# A nanobody against a WxcM-like domain, one side chain at a time

The starting design is a nanobody that lies across several strands and loops of its target, a bacterial WxcM-like domain-containing protein. The structures and the effects on binding are all computed, not measured, and may be mistaken.

Target: MKPIPKHSDERGFLIEFLREDENILNFKGQVYASTISPGDIRGNHYHNEKTEIFCVLKGKLKVLIQNINSNKVDEFILDGNKEDLDRLLVPPKFAHTFTNIGNEEVILLAWGNKVHNHEDPDQYEFIIKKQ

Starting nanobody: QVQLQESGGGLVQAGGSLRLSCAVSGITFSSYVMYWYRQAPGKQRELVAIITTKERILYADSAKGRFTISRDNTKNTVYLQMDNLKPEDTAVYYCNAENQYGDYWGQGTQVTVSS

Co-folded model of the target and the binder:
């Protein structure tokens, strides 16, 4: 995970989520935001080709990451209350699941290096929660 | 003071079942996400299952199809029903309670599955 500065004052904060000069972008793709209510889960999938970068702007999110060819589950916390916010890069073939472990709405900011195609979404269910 | 007390471990033959319990005091249990982890000798601790405050459930691949997590907010207790146990399930099992304010662990209960 790579932190970014949170420029705060009494009015709120500003982050520079991704910068062209960081050499992690191919200058293509899509930025989106989503929310996650307390006690809810999002994700449960992987991508074959898409790389994504995530940042939590508000709330506290537990992230589970698993390479689809491995039984190892890695755990991360993305916490919007930190002074510097963390960015989590998820490469292709890594399943990821987001759990809101707090009592406030999580605001999740994301970038993917490919635009979402509704007819061929490059999204494959892989449930870390399979029973 | 916060206490998480696991129970229900022990020795069992392969193919058998155990039900683990974790009784929790000193926190508002219903506001915490509850977890089961396990640690086998010589291995890193690994996630087994999660149950959230809305009772959304996640299982690790190693638990899928054999283990069931549940919670009872009236008894401040989280459970792990373990069925069709295998020798590779031998480990110390820990419960964990986590939210934005706290992260608390039990002392663990030993589960030993003989072949």
């Amino acid at each position: 995970m790579k932190p970014i500065p949170k420029h705060s004052d009494e009015r709120g904060f500003l982050i520079e989520f991704l910068r062209e000069d960081e050499n992690i972008l191919n200058f293509k793709g899509q930025v989106y935001a989503s929310t996650i209510s307390p006690g809810d889960i999002r994700g449960n999938h992987y991508h074959n080709e898409k790389t994504e970068i995530f940042c939590v702007l508000k709330g506290k999110l537990k992230v589970l990451i698993q390479n689809i060819n491995s039984n190892k589950v890695d755990e991360f916390i993305l916490d919007g209350n930190k002074e510097d916010l963390d960015r989590l890069l998820v490469p292709p073939k890594f399943a990821h699941t987001f759990t809101n472990i707090g009592n406030e709405e999580v605001i999740l900011l994301a970038w993917g290096n490919k635009v979402h195609n509704h007819e061929d979404p490059d999204q494959y269910e892989f449930i870390i929660k399979k029973q | 003071q916060v206490q998480l007390q696991e129970s229900g471990g022990g020795l069992v033959q392969a193919g058998g079942s155990l039900r683990l319990s974790c009784a929790v005091s000193g926190i508002t249990f219903s506001s915490y996400v509850m977890y089961w982890y396990r640690q086998a000798p010589g291995k890193q601790r690994e996630l087994v299952a999660i149950i959230t405050t809305k009772e959304r459930i996640l299982y690790a691949d190693s638990a899928k199809g054999r283990f069931t997590i549940s919670r009872d907010n009236t008894k401040n207790t989280v459970y792990l029903q373990m069925d069709n146990l295998k020798p590779e399930d031998t480990a110390v099992y820990y419960c964990n309670a986590e939210n934005q304010y706290g992260d608390y662990w039990g002392q663990g209960t030993q589960v030993t599955v003989s072949s």

Residues are numbered sequentially along each chain, not by an antibody scheme. In the nanobody's CDR2, Thr52, Lys54, Arg56 and Leu58 cover the target's Pro38 to Ile41. In CDR3, Glu98 pairs with the target's Lys62 and Gln100 reaches its Asn103. Val33 in CDR1 rests on the target's Ile101, and the framework's Tyr37 hydrogen-bonds to its Glu75. Each round mutates the running best, initially this design.

## CDR2 and its neighbours

Round 1 tries Leu58Ile, where the leucine rests against the target's Ile41. Predicted binding to the target is much lower. The variant cannot be placed reliably, so there are no new contacts to read. Isoleucine branches closer to the backbone than leucine, which may fit poorly here.

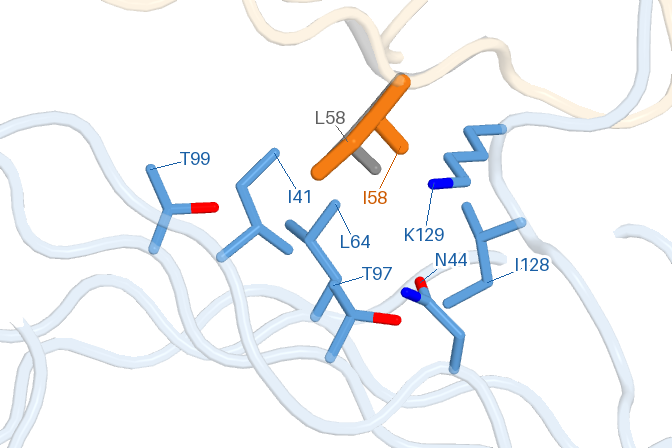
Leu58Ile overlaid on the earlier pose near the target's Ile41, Leu64 and Thr97, with the old side chain gray, the new one orange and target residues blue. Each close-up shows one of several predicted models, with close polar atoms joined by dashes; the text goes by what most predictions agree on, which may be fewer bonds.

Round 2 makes Ile57Thr, at a residue with no steady contact with the target. Swapping in threonine is expected to leave the nanobody a far weaker binder, with no clear docking position. The contacts don't explain this, though Ile57 may help hold CDR2 in shape.

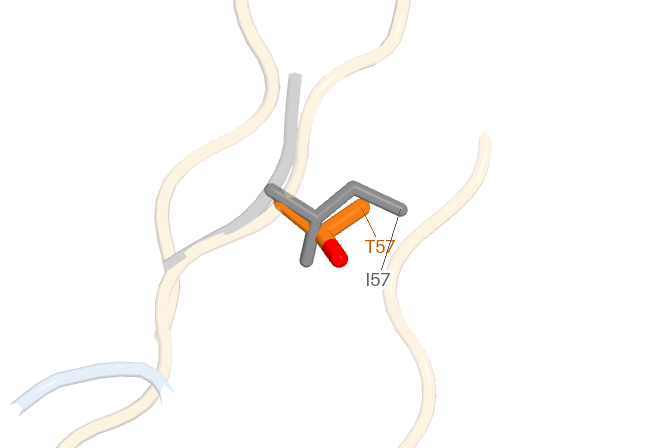
Ile57Thr overlaid on the earlier pose, with no target residue close enough to draw.

Round 3 is Val33Tyr/Arg56Tyr. The valine touches the target's Ile101, while the arginine lies against its Ile41 and forms a salt bridge with its Asp40. The variant shows sharply reduced binding in the prediction, and its placement is uncertain. Crowding at position 33 or the lost charge at 56 could be responsible.

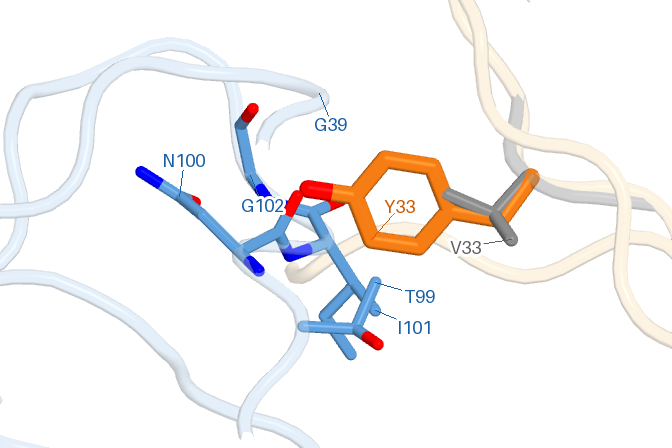
Val33Tyr overlaid on the earlier pose near the target's Thr99, Asn100 and Ile101.

Round 4 combines Tyr35Pro/Leu58Trp/Tyr59Ile. Leu58 meets the target's Ile41, Tyr35 grazes its Lys62 and Ile101, and Tyr59 grazes its Ile128. Modelled engagement of the target wanes steeply, and no dependable complex emerges. Proline can disrupt a strand and tryptophan needs room, but no one mutation can be blamed.

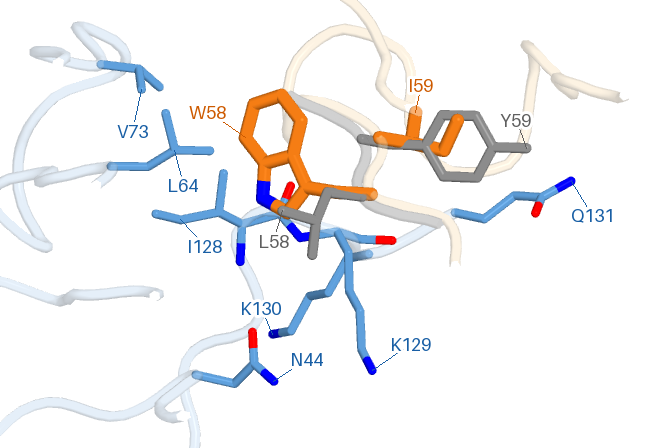
Leu58Trp and Tyr59Ile overlaid on the earlier pose near the target's Leu64, Ile128 and Lys129.

Round 5 tries Leu58Phe/Tyr59Arg, again changing the residues beside the target's Ile41 and Ile128. For this pair, computed binding is much lower, with no settled orientation. One possibility is that the arginine is repelled by the target's nearby Lys129 and Lys130.

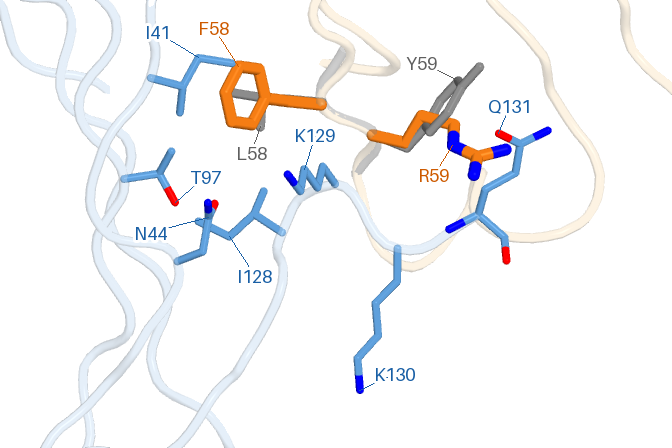
Leu58Phe and Tyr59Arg overlaid on the earlier pose near the target's Ile41, Lys129 and Lys130.

## CDR3 together with CDR2

Round 6 pairs Ile57Pro/Glu98Arg. Ile57 has no regular partner, whereas Glu98 forms a salt bridge with the target's Lys62 and touches its Ile101. These swaps are predicted to leave a far weaker binder that cannot be positioned with confidence. Arginine would set a positive charge against a lysine, although round 2 shows that changing position 57 alone can be costly.

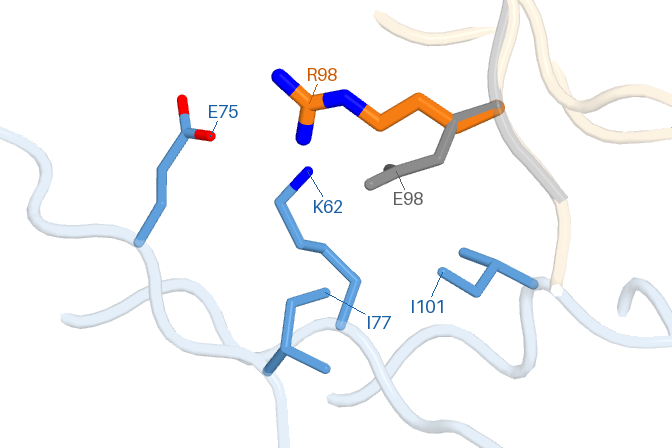
Glu98Arg overlaid on the earlier pose near the target's Lys62, Glu75 and Ile101.

Round 7 introduces Thr52Tyr/Thr53Tyr/Tyr101Gln. Thr52 hydrogen-bonds to the backbone of the target's Gly39 and nestles against that residue and Ile41. Thr53 skims the target's Pro38 and Gly39, and the nanobody's Tyr101 skims the target's Asn103. The variant shows greatly reduced predicted binding and no trustworthy fit. The new rings may be too large for so close an approach to the target's backbone.

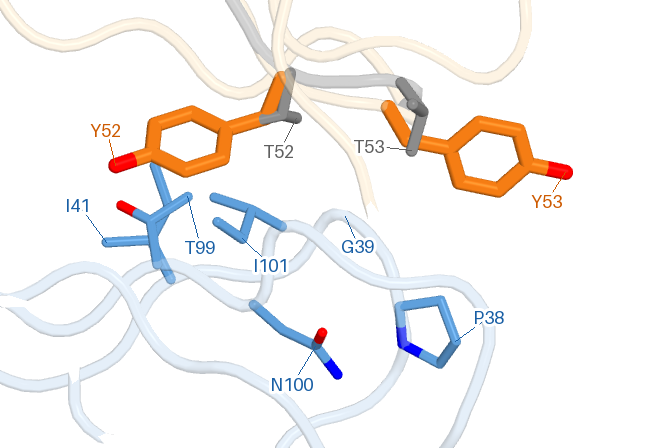
Thr52Tyr and Thr53Tyr overlaid on the earlier pose near the target's Pro38, Gly39 and Ile41.

Round 8 tests Thr52Ile/Ile57Tyr/Tyr101Asp. Of the old residues, only Thr52 makes substantial contact, at the target's Gly39 and Ile41. Engagement is computed to fall heavily, leaving the arrangement unresolved. Isoleucine branches like threonine but lacks its hydroxyl, so a lost hydrogen bond is plausible, as is another disturbance at position 57.

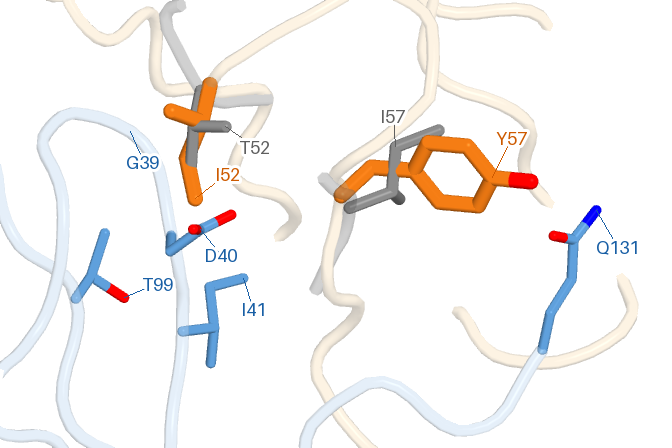
Thr52Ile and Ile57Tyr overlaid on the earlier pose near the target's Gly39, Asp40 and Ile41.

## Around the target's Asp40 and Asn103

Round 9 applies Tyr35Ser/Arg56Lys. The tyrosine only brushes the target's Lys62 and Ile101, while the arginine pairs with its Asp40 and leans on its Ile41. For this variant, predicted binding is higher, and it becomes the running best.

Lys56 keeps the arginine's contacts, and Ser35 has no steady partner. Elsewhere, the nanobody's Tyr37 gains a hydrogen bond to the target's Lys62, and the target's Lys60 gains a salt bridge with Glu98 and a backbone hydrogen bond from the nanobody's Asn99. Removing the ring at 35 may let these neighbours settle closer, but neither mutation is tested alone.

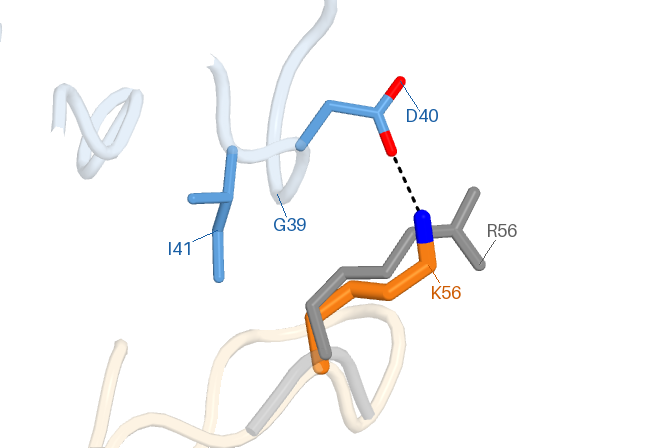
Arg56Lys beside the target's Gly39, Asp40 and Ile41.

Round 10 tries Ser35Tyr/Leu58Ser/Gln100Asn. Ser35 stands clear of the target, and Leu58 now touches its Ile41, Thr97 and Lys129. Gln100 lies along the target's Lys60, Gly102 and Asn103, hydrogen-bonding to the backbone of Asn103. The swaps are expected to leave a much weaker binder, with no reliable docking. Serine gives up nonpolar surface, asparagine shortens the reach at 100, and restoring Tyr35 may undo part of the previous gain.

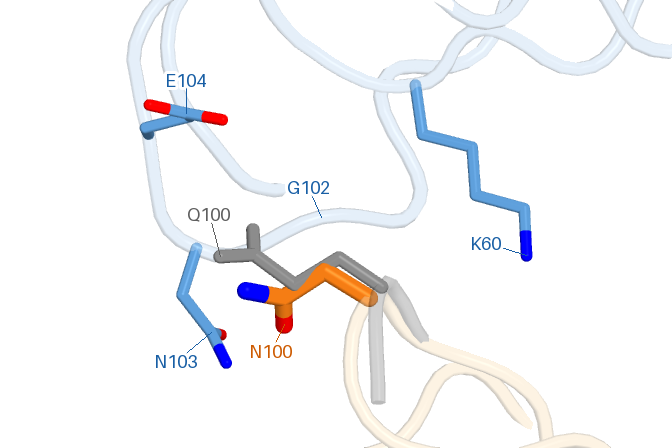
Gln100Asn overlaid on the earlier pose near the target's Lys60, Gly102 and Asn103.

Round 11 is Ile50Val/Lys54Asn/Gln100Thr. Ile50 lightly touches the target's Lys62 and Leu64, Lys54 forms a salt bridge with its Asp40, and Gln100 bonds to its Asn103. This variant shows far poorer modelled binding and an indeterminate position. The lost charge at 54 and another short side chain at 100 are both reasonable suspects.

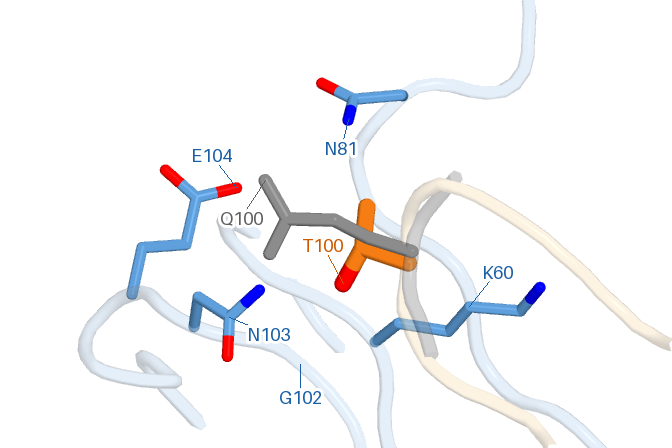
Gln100Thr overlaid on the earlier pose near the target's Lys60, Gly102 and Asn103.

## Around the target's Gly39 and Ile101

Round 12 makes Thr52His alone, replacing the threonine that bonds to the backbone of the target's Gly39. Predicted engagement drops drastically, and the complex is poorly defined. Histidine can form hydrogen bonds, but its ring probably cannot do so from the same tight spot. This fits the variants carrying tyrosine and isoleucine here, both also larger than threonine.

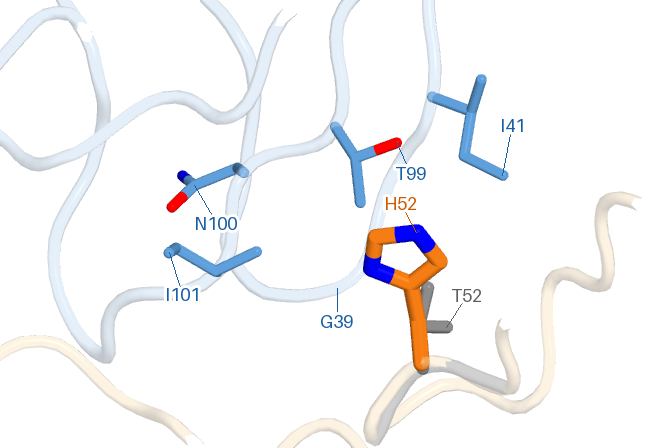
Thr52His overlaid on the earlier pose near the target's Gly39, Ile41 and Thr99.

Round 13 combines Thr53Asp/Lys54Leu. Thr53 just reaches the target's Pro38 and Gly39, while Lys54 lies over its Gly39 and pairs with its Asp40. Computed binding is much lower, without a convincing placement. Removing a positive charge and adding a negative one likely suits this acidic spot poorly.

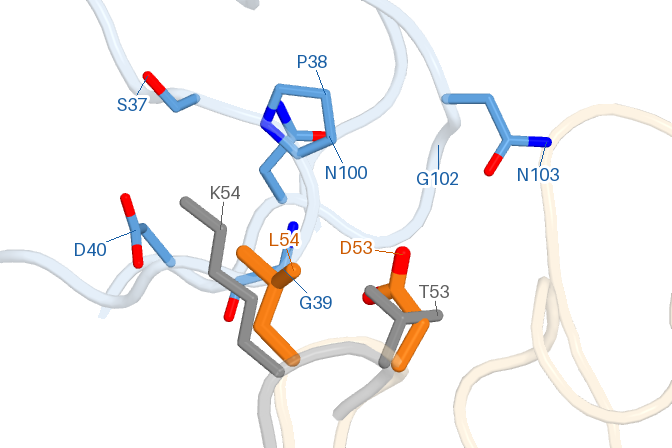
Thr53Asp and Lys54Leu overlaid on the earlier pose near the target's Pro38, Gly39 and Asp40.

Round 14 tests Val33Thr, where the valine sits against the target's Ile101. Swapping in threonine is predicted to leave an about equally good binder, and the running best keeps its valine. Thr33 preserves the contact and adds a hydrogen bond to Ile101's backbone. The similar shape probably maintains the fit, while the new bond may only repay the cost of taking a hydroxyl out of water.

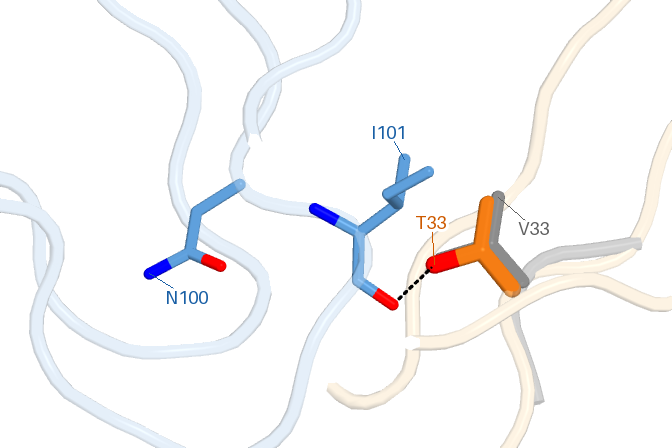
Val33Thr beside the target's Asn100 and Ile101.

## The edges of the interface

Round 15 makes Tyr59Asp. In the running best, Tyr59 lies against the target's Lys129 and Gln131 and shares a backbone-to-backbone hydrogen bond with Lys129. The variant shows improved predicted binding and is carried forward.

Asp59 still touches Lys129, but the hydrogen bond and the Gln131 contact disappear, as does Leu58's contact with Lys129. No salt bridge appears, so the contacts don't explain the gain. A small polar residue may simply suit this lysine-rich edge.

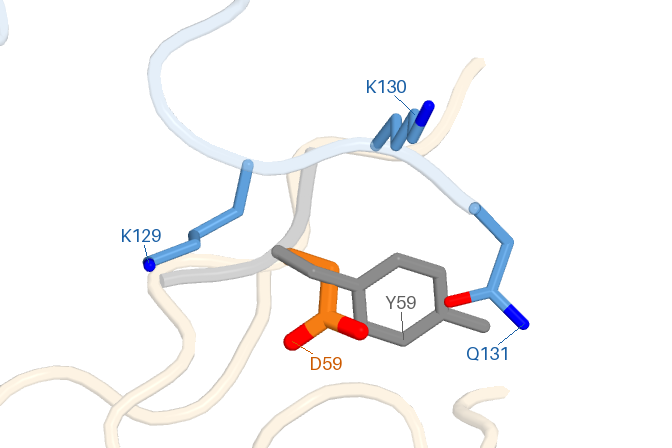
Tyr59Asp beside the target's Lys129, Lys130 and Gln131.

Round 16 tries Ser31Lys/Leu58Tyr/Asp59Asn. Ser31 grazes the target's Asn103, Leu58 now meets its Ile41, Leu64 and Thr97, and Asp59 touches its Lys129. Modelled engagement intensifies, making this the running best.

Lys31 still only grazes Asn103, Tyr58 rests on Leu64, and Asn59 has no steady contact. The nanobody's Asp61 gains a hydrogen bond to the target's Gln66, while the salt bridges from Lys56 to the target's Asp40 and from Glu98 to its Lys60 are lost. The nanobody may have shifted toward Leu64 and Gln66, though no single mutation can take the credit. A ring is evidently tolerated at 58, so bulk alone is an unlikely explanation for rounds 4 and 5.

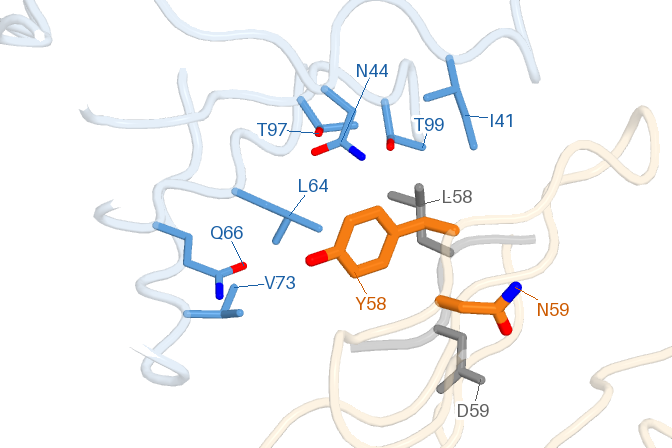
Leu58Tyr and Asp59Asn near the target's Ile41, Leu64 and Gln66.

Round 17 tests Asn99Asp, at a CDR3 residue now in only light contact with the target's Lys60, Ile101 and Asn103. Predicted binding is far lower, and the variant finds no well-supported position. Such slight contacts don't account for it, though a new negative charge beside the nanobody's Glu98 might unsettle the loop.

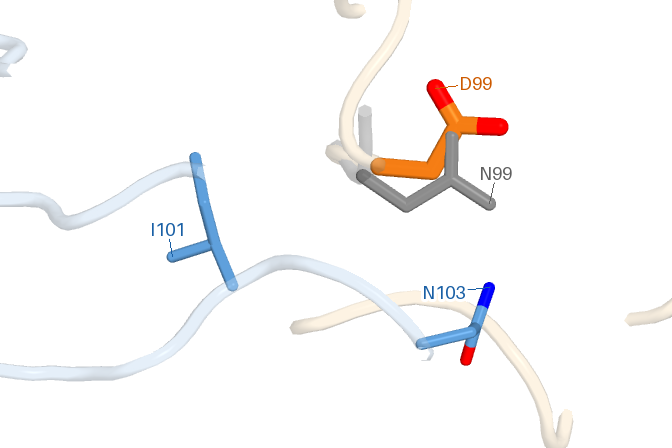
Asn99Asp overlaid on the earlier pose near the target's Ile101 and Asn103.

## What the target wants

The best design overall comes from round 16 and differs from the start by Ser31Lys/Tyr35Ser/Arg56Lys/Leu58Tyr/Tyr59Asn. It is predicted to bind far better than the starting design, with moderate confidence in the modelled interface.

Final nanobody: QVQLQESGGGLVQAGGSLRLSCAVSGITFSKYVMSWYRQAPGKQRELVAIITTKEKIYNADSAKGRFTISRDNTKNTVYLQMDNLKPEDTAVYYCNAENQYGDYWGQGTQVTVSS

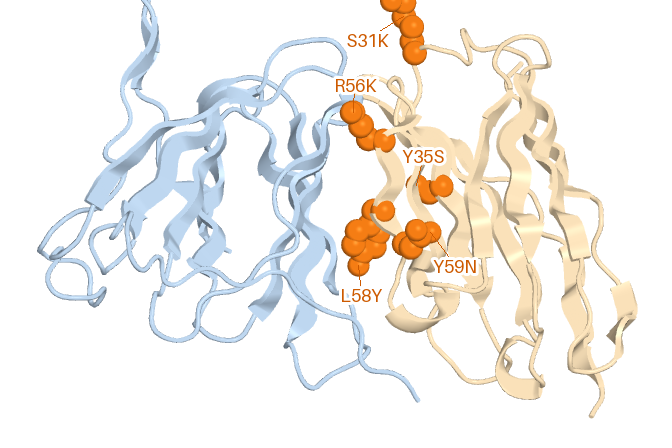
The final complex, with the target pale blue, the nanobody pale orange and the side chains that differ from the start as orange spheres.

In CDR2, the predictions favor a small hydrogen-bonding threonine at 52 against the target's Gly39, a positive Lys54 for its Asp40, and Lys56 along its Ile41. In CDR3, they favor an acidic Glu98 for the target's Lys62 and the long, polar Gln100 for its Asn103. A compact valine or threonine at 33 suits the target's Ile101. Of these, only positions 52 and 33 are tested alone.

Around that core, the favored design sets Tyr58 and Leu47 against the target's Leu64, bonds Tyr37 to its Lys62 and Glu75, and bonds Asp61 to its Gln66. Small polar residues do well at 59 and, alongside Lys56, at 35.

The predictions argue most directly against histidine at 52, threonine at 57, isoleucine at 58 and aspartate at 99. Less directly, they discourage removing the charge at 54, reversing it at 98 or shortening Gln100. They also favor keeping Ile57 and Asn99, even though these make little or no contact with the target.